The target is a bacterial RidA family protein.

Target sequence: MIIRKQVNERMSRIVEHNGTIYFAGIVSDQKDLDIKGQAKRALEIAEERFKEAETDKDTLLRAEIFLKDIYSDFADFNEIWDEWVSKENPPARACVEANMASTNTLVEIIFTAAKV

Starting minibinder: QTEEEEAERDARLSAEDQARLQELKEEKQPYRERYQAAEAGIRDPNASPEEKAAYQAQYKALRPILKEIFEKEVPVDQRNAEIQRRLYAYAARQ

Predicted structure:
């Protein structure tokens, strides 16, 4: 059975199938923040999405991180990420550079988690 | 060679890596500020075509400078993350 939450015309923000939860890309809703601020805000939103899906960061399987400018922002993003991420159960991770679909978005994160 | 001696060495290595990352952050910051301003100018809907071309030229000129600093950062950042994980595991066993 597939469970979908926060569904609109284009996508579902949360999809659950066979004990795995797929999250749509998460970005800061505050575009005037610098990379550290946007990272913190994206991670706060992620935790809200985890809670809605009845999971948490300790069950993360994979994180895919897209930075608007990796040369500029990689170290600052990692400072925030390393403070936040589960120390015992860190996900598989990729961090790459990409052009963003929305103006002034500095980071987007795609999480996959296990259902608790 | 005890776990305590290994943790003390890891703490020293991590402090060295953190100091190096701070040096690179300071070296990067003035170029980063100019780069971010150029990127904002490229997107400014009120900028003339000539102004946007100037911002694009600045963006292009600054990018390889930031890339060079980034290439120095990555191995230090990765090594420090590995060291910090070992230190966490040691502390958890105490």
């Amino acid at each position: 059975m597939i469970i979908r939450k926060q569904v609109n015309e284009r996508m579902s923000r949360i999809v659950e199938h066979n004990g795995t939860i797929y999250f749509a890309g998460i970005v800061s809703d505050q575009k005037d923040l610098d990379i550290k601020g946007q990272a913190k805000r994206a991670l706060e939103i992620a935790e809200e999405r985890f809670k809605e899906a009845e999971t948490d960061k300790d069950t993360l399987l994979r994180a895919e991180i897209f930075l608007k400018d990796i040369y500029s922002d990689f170290a600052d993003f990692n400072e925030i990420w390393d403070e936040w991420v589960s120390k015992e159960n860190p996900p598989a991770r990729a961090c790459v550079e990409a052009n963003m679909a929305s103006t002034n978005t500095l980071v987007e994160i795609i999480f996959t988690a296990a259902k608790v | 060679q005890t776990e305590e001696e290994e943790a003390e060495r890891d703490a020293r290595l991590s402090a060295e890596d953190q100091a190096r990352l701070q040096e690179l952050k300071e070296e990067k910051q003035p170029y980063r500020e100019r780069y971010q301003a150029a990127e904002a100018g490229i997107r400014d809907p009120n900028a003339s075509p000539e102004e946007k071309a100037a911002y694009q030229a600045q963006y292009k000129a600054l990018r390889p400078i930031l890339k060079e600093i980034f290439e120095k950062e990555v191995p230090v950042d990765q090594r420090n993350a590995e060291i910090q994980r070992r230190l966490y595991a040691y502390a958890a066993r105490q």

All structures and outcomes here are computed rather than measured, with each effect judged by comparing predicted interfaces.

## Design 1: D77Y

The swap D77Y leaves predicted affinity about the same. In the binder's second helix, D77 hydrogen-bonds to target N78 but sits near another negative charge, target D82. Tyrosine removes that pairing, hydrogen-bonds to D82 and rests against target F74, N78 and D82. These contacts look favorable yet bring no clear gain, so the starting sequence remains the baseline, the design to beat.

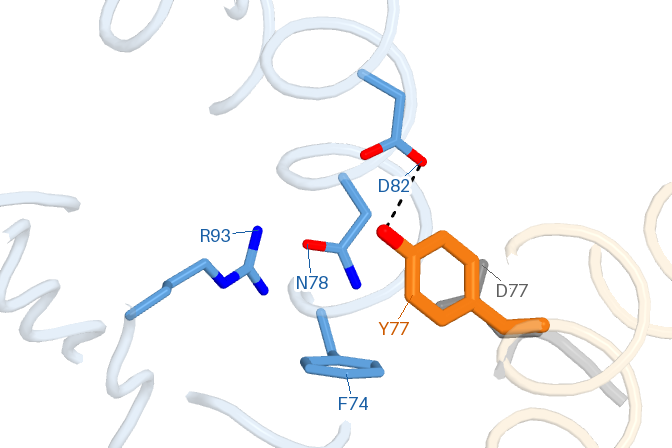
D77Y, with the old side chain in gray, the new one in orange, and target F74, N78, D82 and R93 in blue. Throughout, dashed lines are the polar contacts of just the one model drawn; the text counts only contacts that most of the models share.

## Design 2: K28R/R85E/Y88F

With K28R/R85E/Y88F, predicted affinity decreases sharply. In the baseline, K28 in the first helix hydrogen-bonds to the backbone of target S72. In the second helix, R85 has no consistent partner, while Y88 lies against target K87 and E88 and hydrogen-bonds to the latter. Phenylalanine lacks tyrosine's hydroxyl, which may matter, but the variant cannot be placed reliably and no single swap can be blamed.

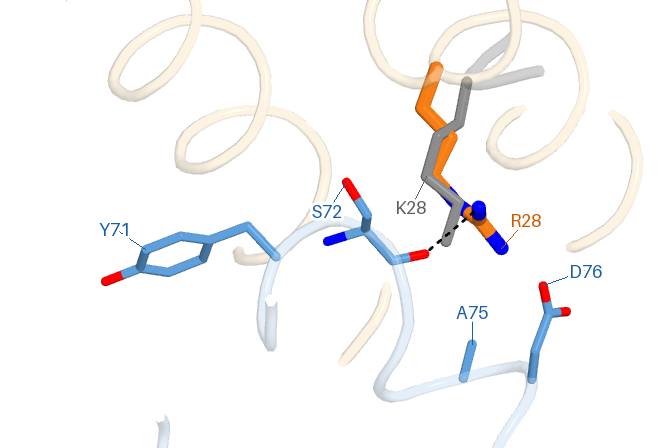
K28R beside target Y71, S72, A75 and D76.

## Design 3: R32K

R32K brings a large decrease in predicted affinity. From the binder's first helix, R32 forms salt bridges with target D73 and D76 and hydrogen-bonds to both the side chain and backbone of target S72. Lysine keeps the charge, though with less hydrogen-bonding capacity. The variant has no dependable binding position, so its contacts cannot explain the drop.

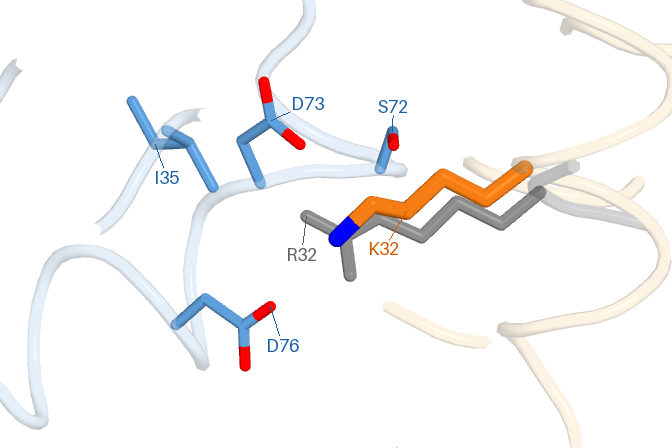
R32K laid onto the baseline's pose, with target I35, S72, D73 and D76.

## Design 4: R32L/R63H/F70Y

Combining R32L/R63H/F70Y decreases predicted affinity steeply. Besides R32, this alters two residues in the binder's second helix: R63, which forms salt bridges with target D69 and E97, and F70, which nestles against target I70, Y71 and F74. Losing positive charges or adding a hydroxyl at a hydrophobic patch could each hurt, but the modelled complex is too uncertain to tell.

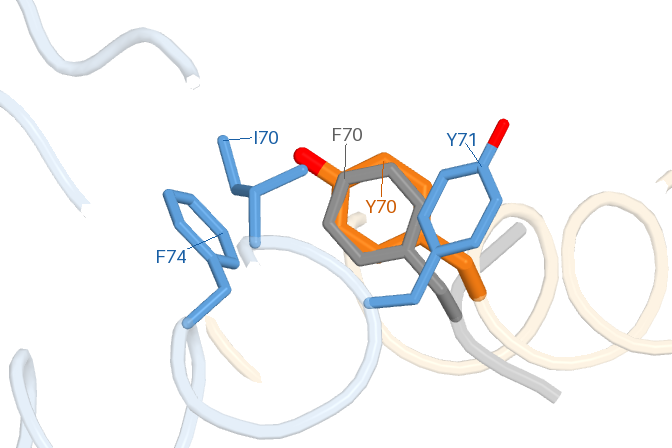
F70Y next to target I70, Y71 and F74.

## Design 5: K67R

After K67R, predicted affinity is essentially unchanged. This second-helix residue leans on target Y71 as either lysine or arginine. Both offer a long, positively charged side chain that can lie along an aromatic ring, which probably makes them interchangeable here. The baseline keeps K67.

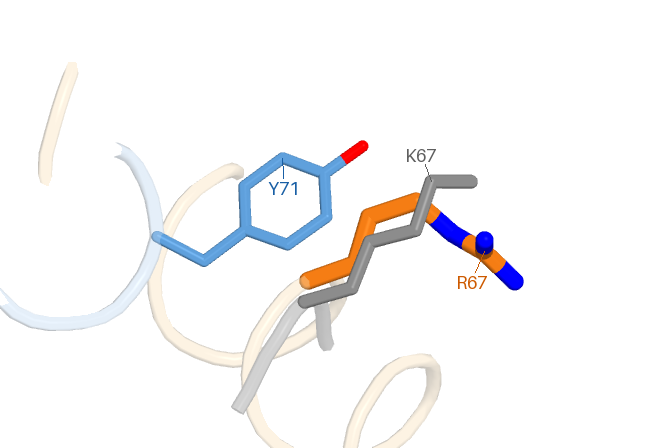
K67R alongside target Y71.

## Design 6: R32L

On its own, R32L makes little difference to predicted affinity. Leucine still touches target S72 but gives up arginine's hydrogen bonds and salt bridges. Elsewhere, binder K25 loses both its salt bridge to target D76 and its unfavorable closeness to target K36, binder K28 loses its hydrogen bond, and binder L66 gains contact with target Y71.

The swap is not kept, but it suggests that charge at position 32 is dispensable, and that design 4 suffered from its other swaps or from the combination.

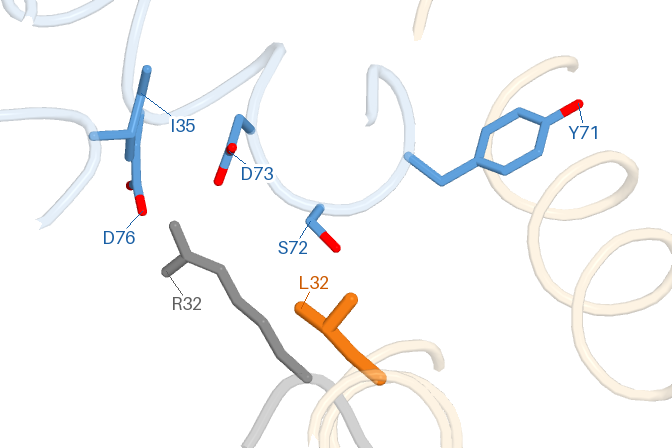
R32L among target I35, Y71, S72, D73 and D76.

## Design 7: Y35Q

Y35Q increases predicted affinity. In the first helix, tyrosine rests on target D69 and hydrogen-bonds to it. Glutamine keeps a bond to D69 and adds one to target S72, while binder Y59 now also bonds to D69. A slimmer amide, able to donate and accept hydrogen bonds, seems to suit this polar spot. This design becomes the baseline.

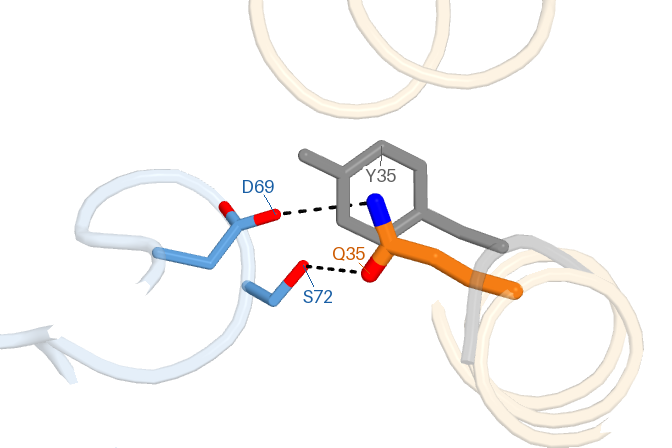
Y35Q with target D69 and S72.

## Design 8: R63V

With R63V, predicted affinity decreases greatly. The binder's arginine lies against target D69 and Y71 while pairing its charge with target D69 and E97. Valine is short and neutral, so it presumably cannot do that job, although the prediction settles on no trustworthy arrangement to confirm this.

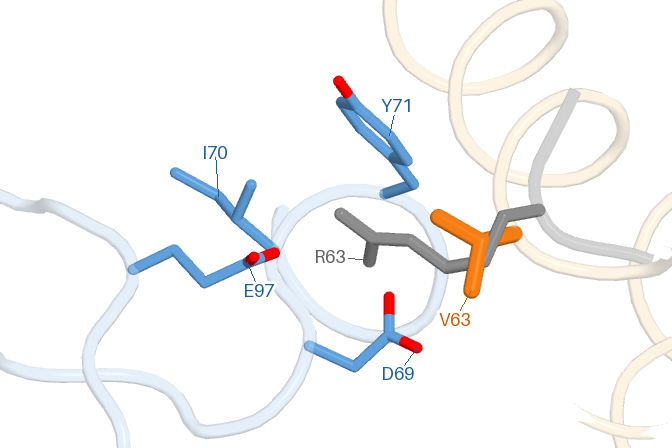
R63V overlaid on the baseline's pose, with target D69, I70, Y71 and E97.

## Design 9: R63N

R63N also produces a large decrease in predicted affinity. Asparagine only grazes target Y71, the salt bridges disappear, and binder Q35 loses its hydrogen bond to target D69. Polarity alone appears insufficient: this acidic site seems to need arginine's reach, its charge or both. R63 stays.

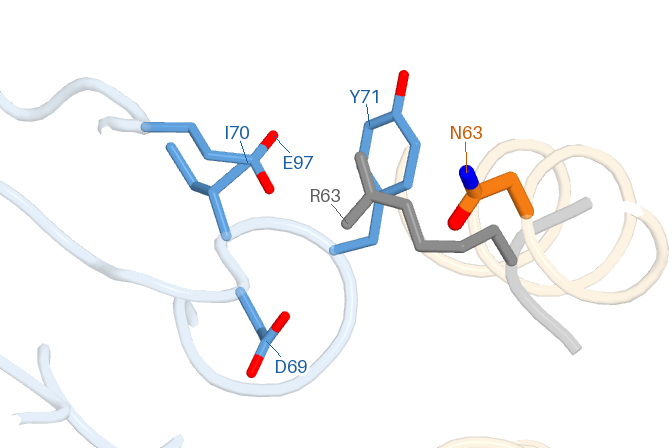
R63N near target D69, I70, Y71 and E97.

## Design 10: F70H

Making the swap F70H decreases predicted affinity. Histidine touches the same target residues as phenylalanine, I70, Y71 and F74, while binder K28 shifts its hydrogen bond from the backbone of target S72 to that of Y71. The likely cost is a smaller, more polar ring on a hydrophobic surface. The baseline retains F70.

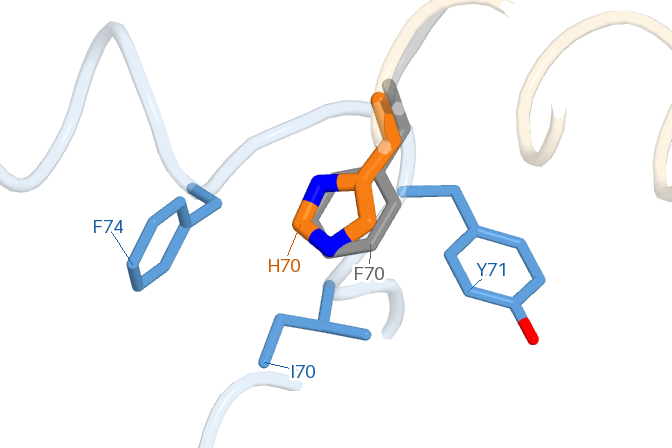
F70H against target I70, Y71 and F74.

## Design 11: D77Q

For D77Q, predicted affinity increases. Glutamine preserves the hydrogen bond to target N78, adds one to the backbone of target A75, and fits against both. It also removes the negative charge near target D82. Tyrosine removed that charge too without a clear benefit, so glutamine's particular fit probably matters. Q77 joins Q35 in the baseline.

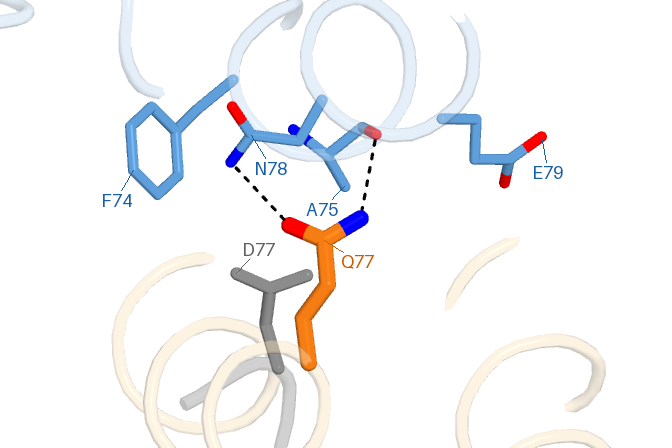
D77Q beside target F74, A75, N78 and E79.

## Design 12: Q35N

Q35N holds predicted affinity roughly level. The shorter amide still hydrogen-bonds to target D69 but no longer to target S72, and binder E39 now sits near the like-charged D69. Since this costs so little, the S72 bond alone is unlikely to explain the gain in design 7. Q35 remains.

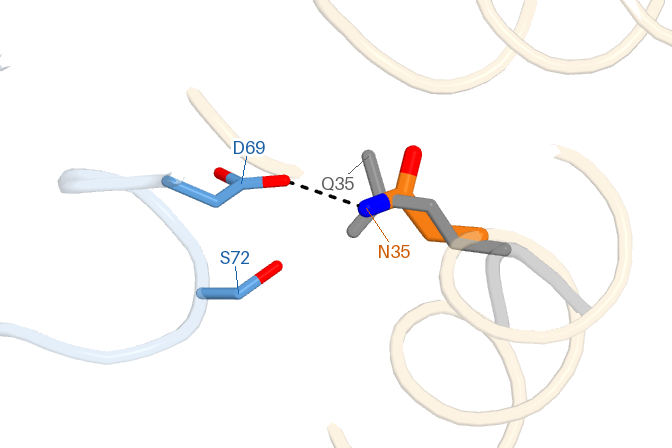
Q35N with target D69 and S72.

## Design 13: E39Y/R63Y/L66M

Together, E39Y/R63Y/L66M decrease predicted affinity by a wide margin. In the first helix, Y39 merely brushes target K68, where glutamate made a salt bridge. Binder Y63 keeps contact with target Y71 but loses the salt bridges to target D69 and E97. Binder M66 settles against target S72, and binder R32 gains a hydrogen bond there. Earlier results make the loss of R63 the leading suspect, though this design does not isolate it. None of the swaps is kept.

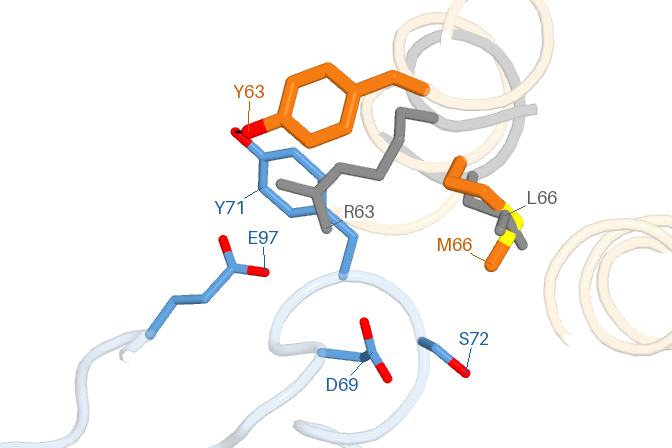
R63Y and L66M among target D69, Y71, S72 and E97.

## Design 14: R32K/E39D/A89F

The combination R32K/E39D/A89F increases predicted affinity. Binder K32 maintains the salt bridges to target D73 and D76, and also touches target S72 and bonds to its backbone. Binder D39 preserves the salt bridge to target K68. In the second helix, F89 reaches target E88 where alanine had no regular contact, and binder R85 gains a hydrogen bond to the backbone of target K87.

All three swaps enter the baseline, and none can take sole credit. R32K alone was very costly in design 3, so its effect seems to depend on the surrounding sequence in a way the contacts do not explain.

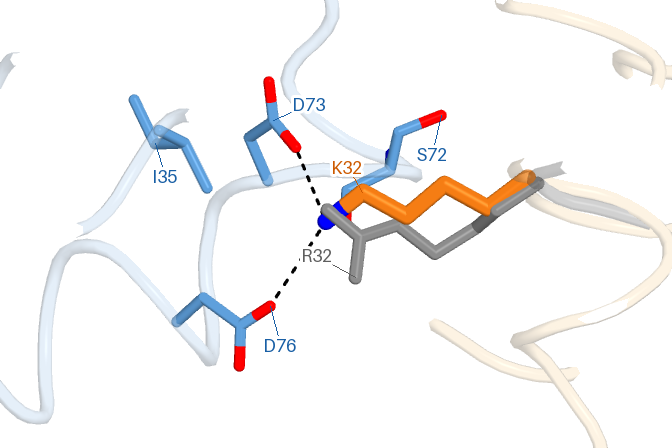
R32K near target I35, S72, D73 and D76.

## Design 15: Q35N

Repeating Q35N on the new baseline again leaves predicted affinity about where it was. Asparagine holds on to target D69 and lets go of target S72, while binder R43 loses contact with target N104. Either amide appears adequate, and the baseline keeps glutamine.

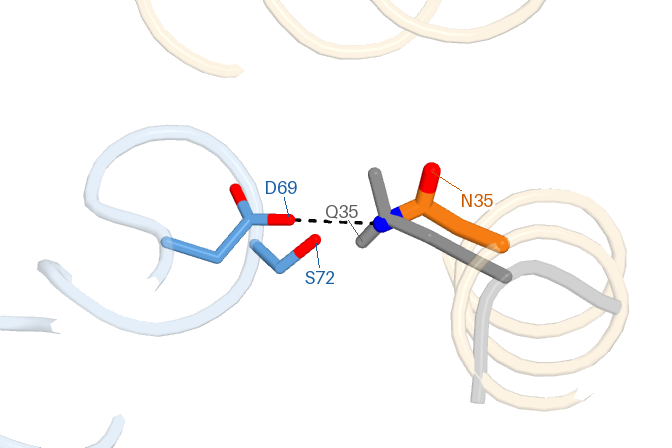
Q35N beside target D69 and S72.

## Design 16: K32H

K32H has no appreciable effect on predicted affinity. Histidine stays against target S72 but loses the backbone hydrogen bond and the salt bridges to target D73 and D76. As with leucine, those charge pairs seem to matter less than their appearance suggests. The swap is not carried forward.

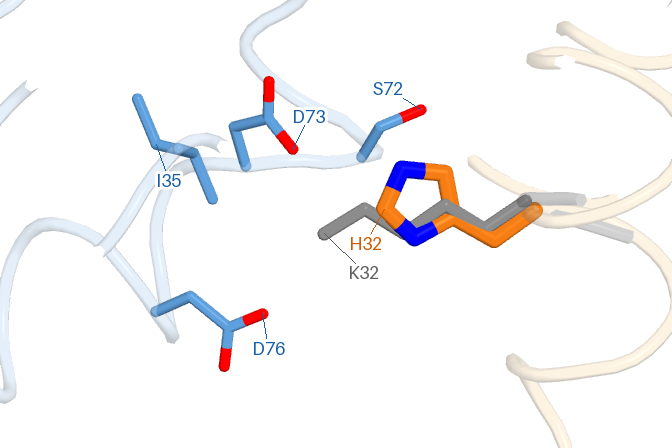
K32H with target I35, S72, D73 and D76.

## What the target wants

The best design overall is design 14, which carries R32K/Y35Q/E39D/D77Q/A89F. Its predicted affinity is far higher than the starting binder's, and its interface is modelled with confidence.

Final sequence: QTEEEEAERDARLSAEDQARLQELKEEKQPYKERQQAADAGIRDPNASPEEKAAYQAQYKALRPILKEIFEKEVPVQQRNAEIQRRLYFYAARQ

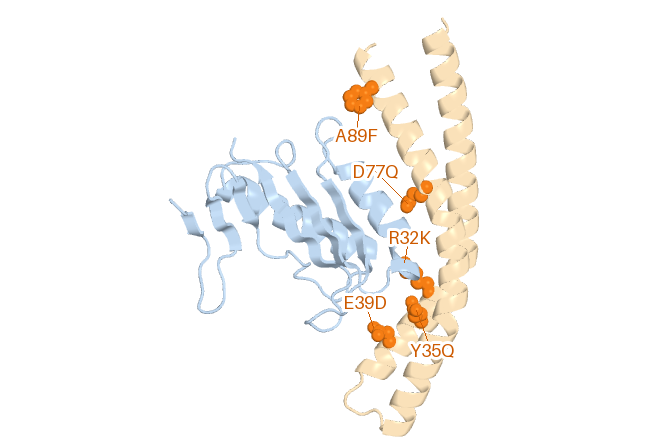
The final complex, with the target in pale blue, the binder in pale orange and side chains that differ from the start as orange spheres.

The predictions favor a binder anchored by R63 and F70. Position 63 wants a long, positive side chain that reaches target D69 and E97 while lying against Y71. Position 70 wants a nonpolar aromatic ring on the patch formed by target I70, Y71 and F74. Around these anchors, neutral amides do well: glutamine or asparagine at binder position 35, facing target D69, and glutamine at 77, facing target A75 and N78.

An acidic residue at binder position 39 opposite target K68, and aromatic residues at 88 and 89 along the target's K87–E88 loop, belong to the best design, though none was tested alone. Binder position 67 accepts lysine or arginine. Position 32 can do without a charge, but its response varies with context.

The predictions argue against replacing R63, putting a more polar ring at position 70, or making the combined swap K28R/R85E/Y88F. Even a conservative swap needs checking in the sequence that will carry it.